The target is the cyclin-dependent kinases regulatory subunit from Sarcopterygii, a small partner protein of the cell-cycle kinases. The site spans several beta strands and neighboring loops, where aromatic and aliphatic side chains lie alongside acidic ones. The binder is an antibody Fv, and residues are numbered sequentially along each chain. All structures and outcomes here are computed predictions, not laboratory measurements.

Target sequence: MAHKQIYYSDKYCDENYEYRHVMLPRELSKQVPKTHLMTEEEWRRLGVQQSLGWVHYMIHEPEPHILLFRRPLPKGQQK

Starting design: VH: QVQLVQSGAEVKKPGASVKVSCKAFGYTFTDYFMHWVRQAPGQGLEWVGWIYIRINITNYAQKFQGRVTMTRDTSISTAYMELSRLRSDDTAVYYCARSGLSSKAFDIWGQGTMVTVSS VL: DIQMTQSPSSVSASVGDRVTIACRASESVQWFLNWYQQRPGKAPQLLIYAADSLQSGVPSRFSGSGSGTDFTLTINSLQPEDFATYYCQQGKTLRLTFGGGTKLEIK

Predicted structure:
Amino acid sequence: MAHKQIYYSDKYCDENYEYRHVMLPRELSKQVPKTHLMTEEEWRRLGVQQSLGWVHYMIHEPEPHILLFRRPLPKGQQK
Amino acid sequence: QVQLVQSGAEVKKPGASVKVSCKAFGYTFTDYFMHWVRQAPGQGLEWVGWIYIRINITNYAQKFQGRVTMTRDTSISTAYMELSRLRSDDTAVYYCARSGLSSKAFDIWGQGTMVTVSS
Amino acid sequence: DIQMTQSPSSVSASVGDRVTIACRASESVQWFLNWYQQRPGKAPQLLIYAADSLQSGVPSRFSGSGSGTDFTLTINSLQPEDFATYYCQQGKTLRLTFGGGTKLEIK
């Protein structure tokens, strides 16, 4: 039904980072580079809207339309 | 080919802990979530939690917070669930099941491990 | 946490019947709704994922529909092997939840 929307997961954390995954609709997923991790400018061009500091840190091989993001936790929250 | 094989049945007394293992075969273990789901005799399915294997992050159902620990050993493609301070109502079959990220559907299930808690 | 309510809790039907099972979420799960079949003494098996996608190897007499909060599993032309318990499960939030199950019995 609503496969035309970008889905943003809730955040999950380890000691140093918070993480999120973002699922792209099929049309947008065709524009994902296969050879490099995207810069902020690149994934914002795809329509991904999220606050500053998120880094595309890894390609999710089984489901490449899913983008894996992380960013450092604020220093007061790091363990 | 793709399968999950769990450790054998356990009988425990109240107050003890149990650790169930789940060995993965035939796929890239680190690419998936591993979930644990339990089923008390005659009852429905109850989700216990997940571990994201690659980055070792866990998330637990609220009722198990503080009593459950999920771990993994990537060198032997094995996930573990440990449940502490057991009580009789923890008697259940415990399943491991994998999922991807997109729908979190459990496409491969272990055979189940019966854990019996009795005095 | 999102509560999942299945109805009916049990249903009696005959081979060849068409059966529908409903699943309602306490808040929108969009399309992140999965259906499982569990035969007595066996682990559950995935039937439908993402509301309406048929898992590989599952007979085409099974279908799913719905989005948001209201979902339906339909079994067309019931077969003897379909007498089992069926569960829905939402995968939208970090904490996953199952419905209470629907037992399908032979009439």
């Amino acid at each position: 039904m609503a496969h035309k929307q970008i889905y943003y997961s809730d955040k999950y954390c380890d000691e140093n980072y918070e993480y999120r995954h973002v699922m792209l609709p099929r049309e947008l997923s065709k524009q994902v580079p296969k050879t490099h991790l995207m810069t902020e400018e690149e994934w914002r061009r795809l329509g991904v809207q999220q606050s500053l500091g998120w880094v595309h840190y890894m390609i999710h091989e089984p489901e490449p339309h899913i983008l894996l993001f992380r960013r450092p936790l604020p220093k007061g929250q790091q363990k | 080919q793709v399968q999950l094989v769990q450790s054998g049945a356990e009988v425990k007394k109240p107050g003890a802990s149990v650790k169930v293992s789940c060995k993965a075969f035939g796929y890239t273990f680190t690419d998936y979530f591993m979930h644990w789901v339990r089923q008390a005799p005659g009852q429905g399915l109850e989700w216990v939690g997940w571990i994201y294997i690659r980055i070792n992050i866990t998330n637990y159902a609220q009722k198990f917070q503080g009593r459950v620990t999920m771990t993994r050993d990537t060198s032997i493609s094995t996930a573990y669930m440990e449940l502490s301070r057991l009580r009789s109502d923890d008697t259940a079959v415990y399943y491991c099941a994998r999922s991807g990220l997109s729908s979190k559907a459990f496409d491969i299930w272990g055979q189940g491990t019966m854990v019996t808690v009795s005095s | 946490d999102i509560q999942m309510t299945q109805s009916p809790s049990s249903v009696s039907a005959s081979v060849g019947d068409r059966v529908t099972i409903a699943c309602r979420a306490s808040e929108s799960v969009q399309w992140f709704l999965n259906w499982y079949q569990q035969r007595p003494g066996k682990a559950p098996q995935l039937l439908i994922y993402a509301a309406d996608s048929l898992q590989s190897g599952v007979p085409s007499r099974f279908s799913g529909s719905g989005s948001g909060t209201d979902f339906t599993l339909t079994i067309n032309s019931l077969q003897p092997e379909d007498f089992a318990t069926y569960y829905c499960q939402q995968g939208k939030t970090l904490r996953l939840t199952f419905g209470g199950g629907t037992k399908l019995e032979i009439k």

In the starting model, heavy Leu101 of CDR-H3 rests against target His21, His60 and Ile66, and both it and heavy Ser102 hydrogen-bond to target Glu63. CDR-H1 meets target Pro62, while CDR-H2 covers target Tyr12, Cys13, Asp14, Tyr19 and Met58. The light chain reaches target Met1, Tyr7, Asp10 and Met23.

The first variant swaps heavy Arg54 to Met in CDR-H2, and it is predicted to bind the target no differently. Either side chain lies against target Met58. This suggests that the contact can be made by the hydrocarbon part of arginine and does not need its charge. The starting design remains the best design so far.

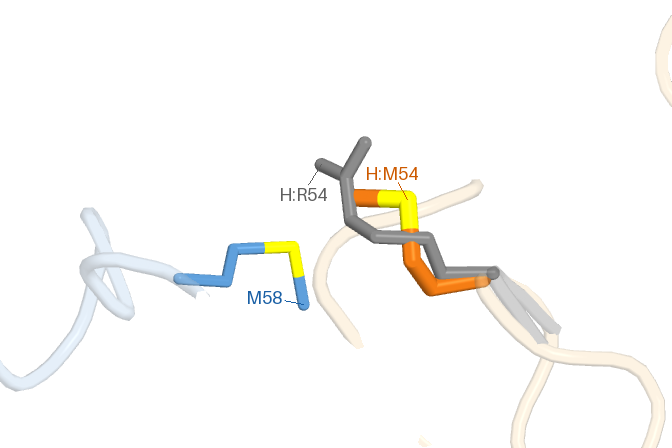
Heavy Arg54 to Met beside target Met58, with the old side chain in gray, the new one in orange and the target in blue. These views use one predicted model apiece and draw its polar contacts as dashes; the discussion ignores those that don't recur across predictions.

If the binder acquires light Thr93 to Asn in CDR-L3, the modelled complex is about as stable as before. Threonine only grazes target Asp10, and asparagine does the same. Trading one small polar residue for another at so marginal a contact appears to matter little, and the swap is not kept.

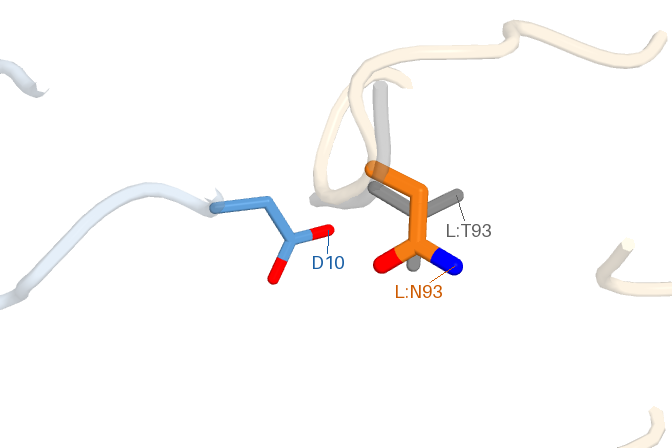
Light Thr93 to Asn, shown with target Asp10.

Pairing heavy Asp31 to Tyr in CDR-H1 with light Asp52 to Ile in CDR-L2 neither helps nor hurts predicted binding. The tyrosine keeps the aspartate's contact with target Pro62 and extends to Glu61. The isoleucine reaches target Met1 from a position that had no steady contact. The added contacts bring no evident net gain, perhaps because they involve an exposed loop and the end of the target chain. Both aspartates stay.

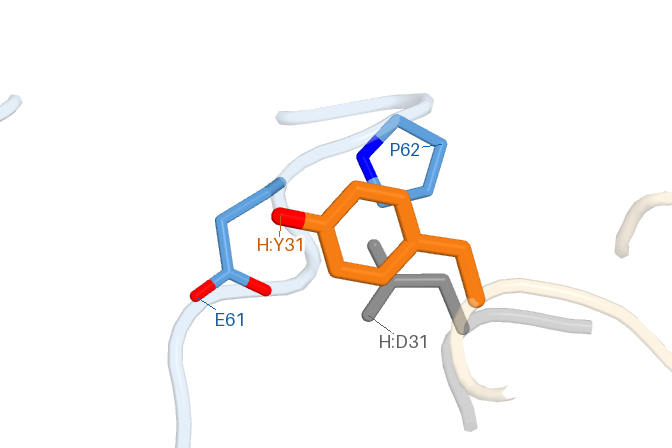
Heavy Asp31 to Tyr, shown with target Glu61 and Pro62.

Taken together, heavy Arg54 to Lys and heavy Gly100 to His appear neutral for computed binding. Lysine preserves both the positive charge and the contact with target Met58. In CDR-H3, histidine leans on target Glu63, which glycine hardly reached, but heavy Tyr32 loses its contact with target Pro62. The gain and the loss may offset each other, and neither swap is carried forward.

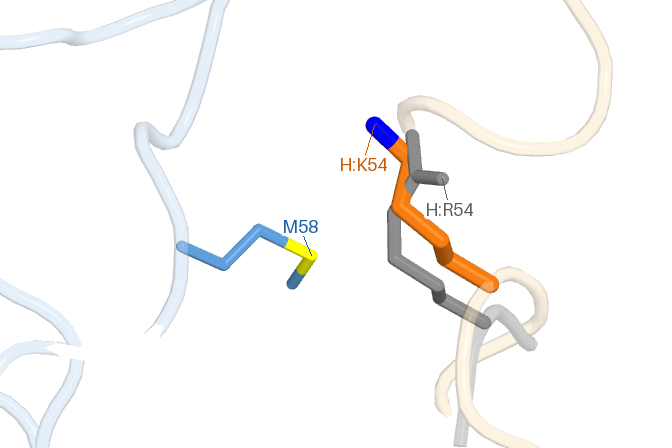
Heavy Arg54 to Lys, shown with target Met58.

Heavy Tyr52 to Trp with heavy Ile55 to Val, both in CDR-H2, is predicted to be a wash. The tyrosine skims target Tyr12, Met58, His60 and Leu68, and the larger tryptophan sits no more snugly, brushing only target Tyr57 and His60. Valine, one carbon shorter than isoleucine, gives up target Tyr19 for faint contacts with Tyr57 and Met58. That loss seems tolerable in this pairing, and the starting design stands.

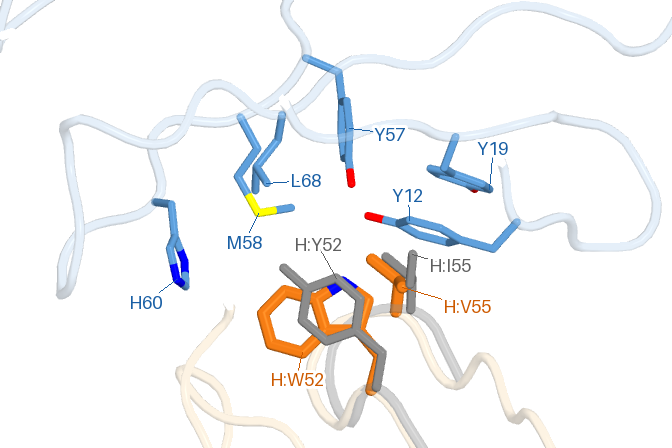
Heavy Tyr52 to Trp and heavy Ile55 to Val, shown with target Tyr12, Tyr19, Tyr57, Met58, His60 and Leu68.

Given heavy Phe106 to Leu in CDR-H3 and light Lys92 to Phe in CDR-L3, the variant is expected to surpass the best design so far in binding. Heavy position 106 has no steady target contact with either residue. Light Phe92 keeps the backbone hydrogen bond that lysine made to target Tyr7 and also lays its ring against that tyrosine. Elsewhere, heavy Ser102 loses its side-chain hydrogen bond to target Glu63, and light Trp31 leaves target Met23. The new aromatic contact is a plausible source of the gain, although this variant cannot separate the two swaps. Both are carried forward.

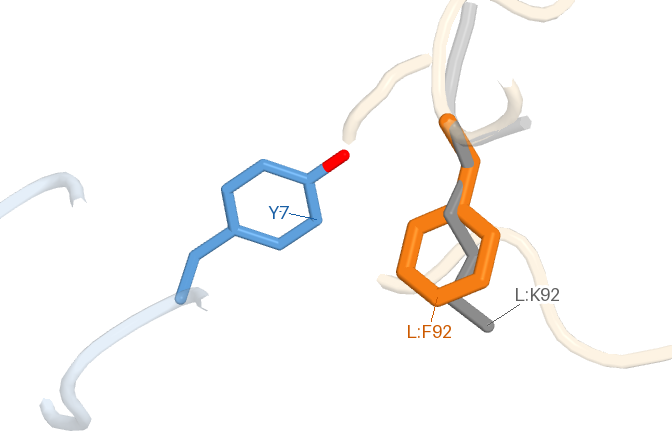
Light Lys92 to Phe, shown with target Tyr7.

On this new background, heavy Tyr52 to Phe makes the modelled binder hold the target better. The tyrosine makes only glancing contact with target Tyr57, Met58, His60 and Leu68, whereas phenylalanine settles against Met58 and Leu68. The two side chains differ by a hydroxyl group, and removing it probably lets the ring approach these nonpolar residues without the cost of burying a polar group. Heavy Phe52 joins the best design so far.

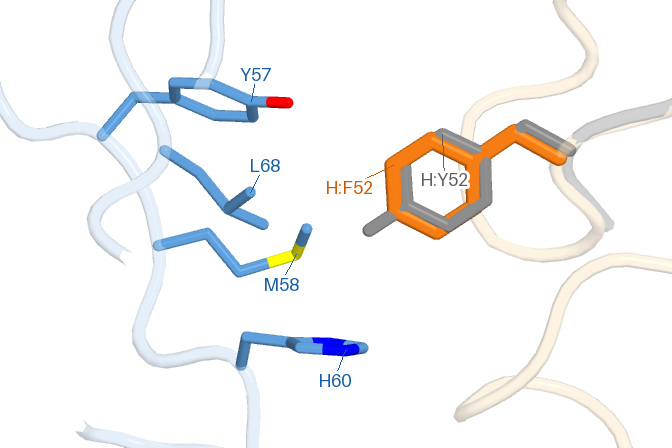
Heavy Tyr52 to Phe, shown with target Tyr57, Met58, His60 and Leu68.

With heavy Leu101 to Asn in CDR-H3, the complex is predicted to be far less stable. Asparagine retains the backbone hydrogen bond to target Glu63 and the contacts with His21 and Ile66, and it even adds a hydrogen bond to His21. However, it loses target His60, and heavy Phe52 slips off target Met58. The likely explanation is that this spot suits a nonpolar side chain: an amide must shed water to enter it, and the new hydrogen bond may not repay that cost. Leucine stays.

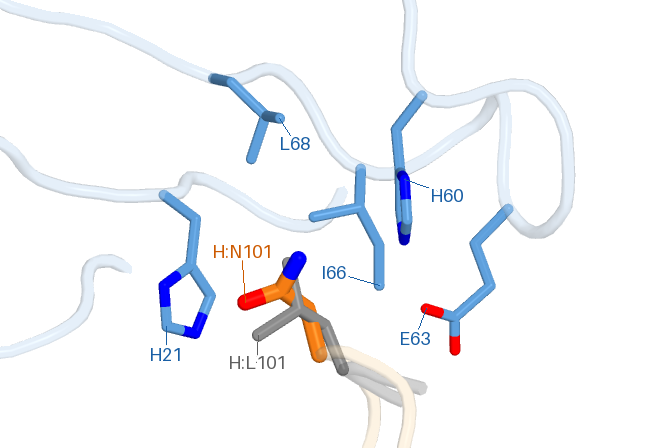
Heavy Leu101 to Asn, shown with target His21, His60, Glu63, Ile66 and Leu68.

Heavy Phe52 to Asn combined with light Phe32 to Tyr in CDR-L1 greatly hurts computed binding. The small, polar asparagine makes no steady target contact where phenylalanine met Met58 and Leu68, and heavy Ile55 loses a contact with target Tyr57. Light Tyr32 still touches target Tyr7 and Met23, as phenylalanine did. The visible losses lie in CDR-H2, but either swap could contribute, and both are discarded.

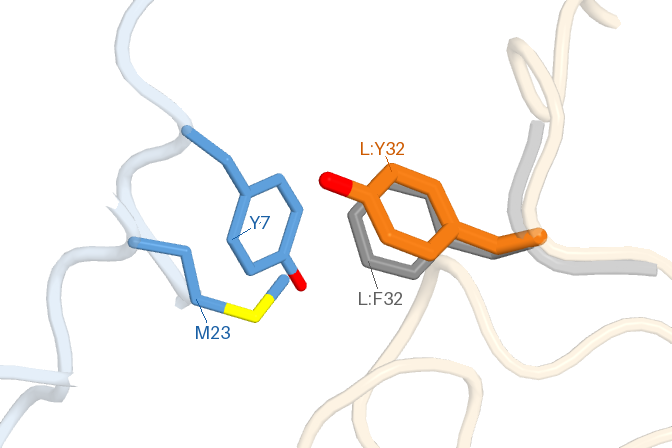
Light Phe32 to Tyr, shown with target Tyr7 and Met23.

On its own, light Phe92 to Ser appears to disfavor binding in the model. Serine keeps the backbone hydrogen bond to target Tyr7 but cannot replace the ring's contact with it, and heavy Phe52 again loses target Met58. Lysine, phenylalanine and serine all form that hydrogen bond, so the advantage of phenylalanine probably lies in its side chain. Light Phe92 is retained.

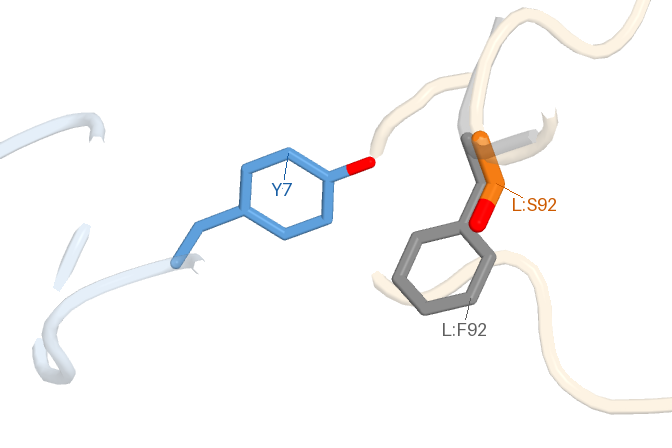
Light Phe92 to Ser, shown with target Tyr7.

Light Phe32 to Tyr, now made alone, is a predicted setback. Here the tyrosine keeps target Met23 but loses Tyr7. Light Trp31 picks up target Ala2, while heavy Phe52 parts from target Met58. The added hydroxyl may be poorly accommodated, shifting how the binder sits, and the swap is dropped. The decline is smaller than when heavy Phe52 to Asn accompanied it, which suggests that the asparagine carried a cost of its own.

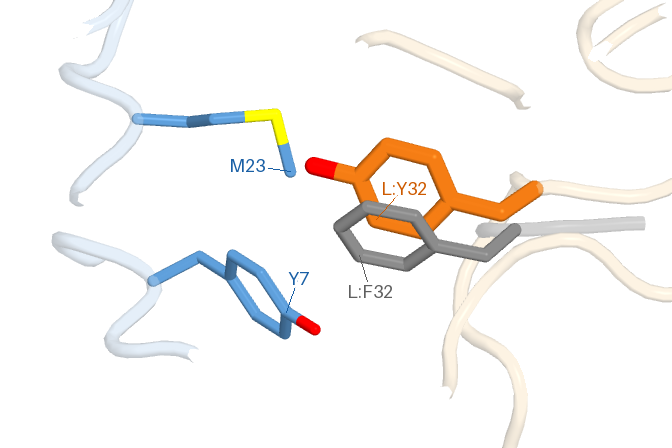
Light Phe32 to Tyr as a single swap, shown with target Tyr7 and Met23.

Given heavy Phe52 to Met and light Phe92 to Arg, the variant is expected to fall short of the best design so far. Methionine only brushes target Tyr12, Tyr57, Met58 and Leu68. Arginine keeps the backbone hydrogen bond to target Tyr7 without the close side-chain contact, and heavy Ile57 loses target Asp14. Flexible chains seem to be poor substitutes for these rings, though the share of each swap is unknown. Both phenylalanines stay.

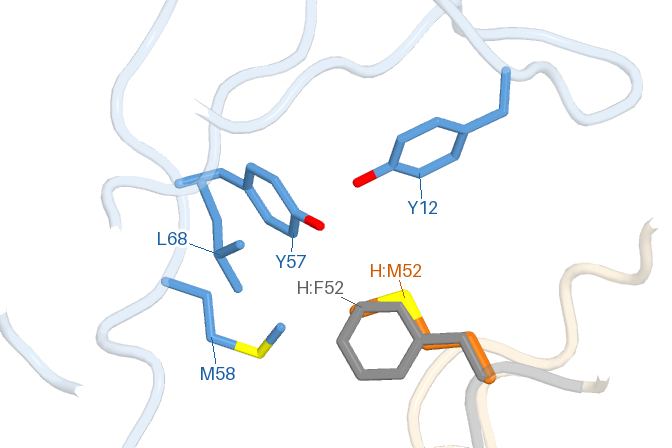
Heavy Phe52 to Met, shown with target Tyr12, Tyr57, Met58 and Leu68.

Heavy Ile57 to Val in CDR-H2 leaves predicted binding essentially unchanged. Isoleucine touches target Tyr12, Asp14 and Tyr19, and valine keeps the latter two. A smaller branched, nonpolar side chain therefore seems sufficient here, but it offers no advantage and is not adopted.

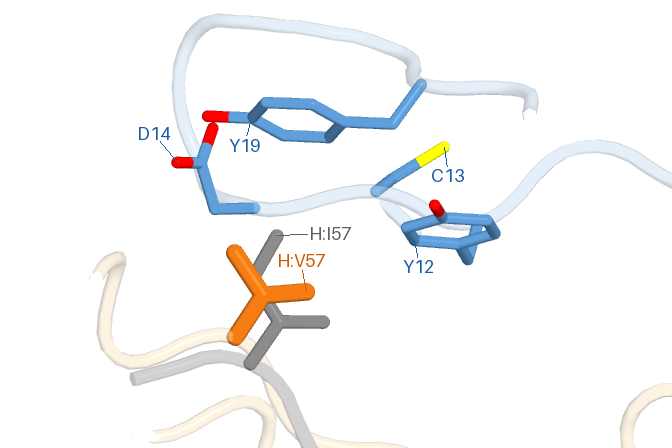
Heavy Ile57 to Val, shown with target Tyr12, Cys13, Asp14 and Tyr19.

If the binder takes on heavy Asp31 to His and heavy Arg54 to Phe, the computed complex is less stable. Histidine keeps target Pro62 and adds Glu61, much as tyrosine did at this position. Phenylalanine meets target Met58, as arginine, methionine and lysine all do. The contacts do not explain the decline, and neither swap can be singled out. Neither is kept.

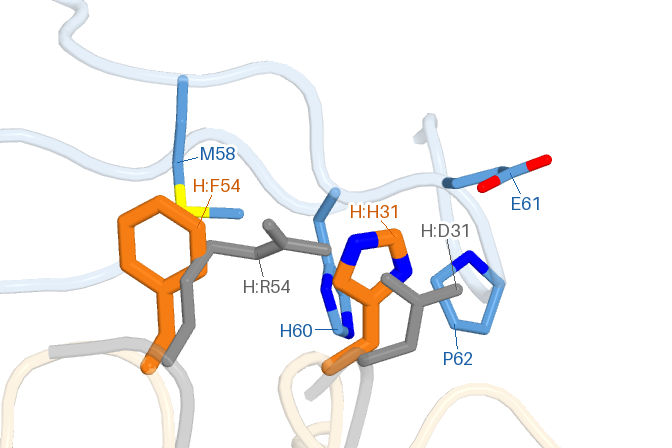
Heavy Asp31 to His and heavy Arg54 to Phe, shown with target Met58, His60, Glu61 and Pro62.

Heavy Phe33 to Leu in CDR-H1 helps predicted binding. Neither residue makes steady contact with the target, so the effect is presumably indirect, with the smaller side chain perhaps letting neighboring loops settle differently. Heavy Ser102 regains its side-chain hydrogen bond to target Glu63. Meanwhile, heavy Phe52 loses its close contacts with target Met58 and Leu68, and heavy Ile55 loses target Tyr57. The contacts that accompanied the earlier gain at heavy position 52 thus appear dispensable in this setting. Heavy Leu33 is carried forward.

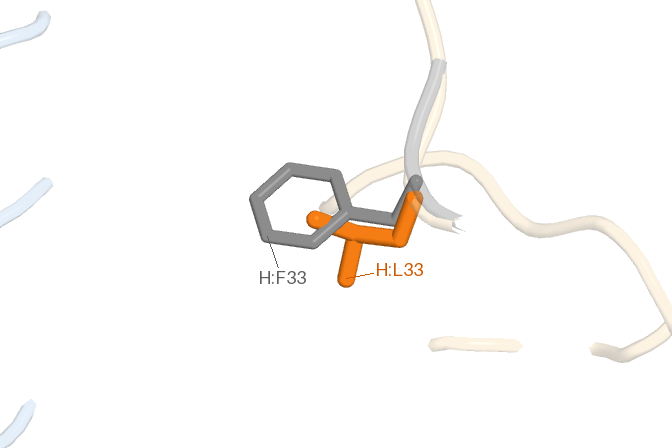
Heavy Phe33 to Leu, with no target residue near enough to be drawn.

Taken together, heavy Arg54 to Val and heavy Leu101 to Ser strongly disfavor modelled binding. The variant cannot be placed on the target with confidence, so there are no new contacts to compare with those of arginine on target Met58 and leucine on target His21, His60, Glu63 and Ile66. Serine is small and polar, and the result with asparagine makes the loss of leucine the likelier cause. A contribution from valine cannot be excluded, and both swaps are rejected.

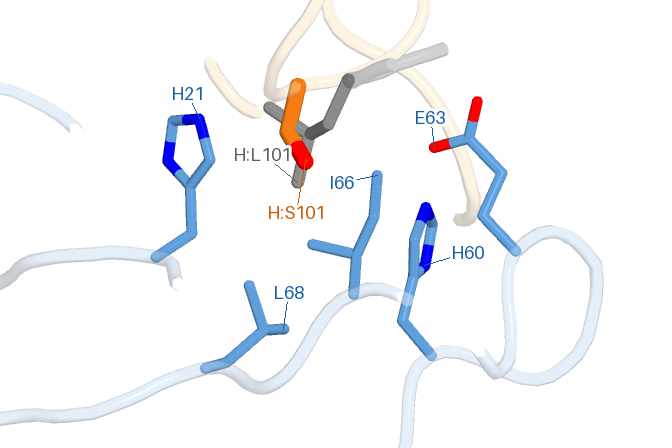
Heavy Leu101 to Ser, shown with target His21, His60, Glu63, Ile66 and Leu68.

The best design overall carries heavy Phe33 to Leu, heavy Tyr52 to Phe, heavy Phe106 to Leu and light Lys92 to Phe. It is predicted to bind far better than the starting design, and its interface is modelled with confidence.

Final design: VH: QVQLVQSGAEVKKPGASVKVSCKAFGYTFTDYLMHWVRQAPGQGLEWVGWIFIRINITNYAQKFQGRVTMTRDTSISTAYMELSRLRSDDTAVYYCARSGLSSKALDIWGQGTMVTVSS VL: DIQMTQSPSSVSASVGDRVTIACRASESVQWFLNWYQQRPGKAPQLLIYAADSLQSGVPSRFSGSGSGTDFTLTINSLQPEDFATYYCQQGFTLRLTFGGGTKLEIK

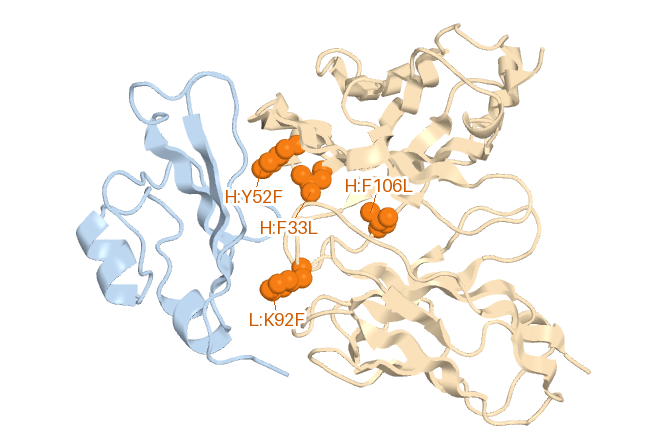
The whole final complex, with the target in pale blue, the binder in pale orange and the side chains that differ from the start as orange spheres.

Against this target, the predictions favor nonpolar side chains on the strand residues and around Tyr7, supported by hydrogen bonds to the loops. Heavy position 101 favors leucine against target His21, His60 and Ile66, with its backbone and heavy Ser102 bonding to target Glu63. Light positions 32 and 92 favor phenylalanine, both meeting target Tyr7 and the former also Met23. Heavy position 52 does best with phenylalanine among the residues tried, although its close contacts do not persist in the final model. Heavy position 33 favors leucine over phenylalanine without steadily touching the target.

There is more latitude at heavy position 54, which accepts methionine, at heavy 57, which accepts valine, and at light 93, which accepts asparagine. Variants that add contact with target Met1 or Glu61 show no predicted benefit. The changes to avoid are small polar residues at heavy 101, heavy 52 or light 92, a hydroxyl on the ring at light 32 or heavy 52, and the pairing of heavy His31 with heavy Phe54.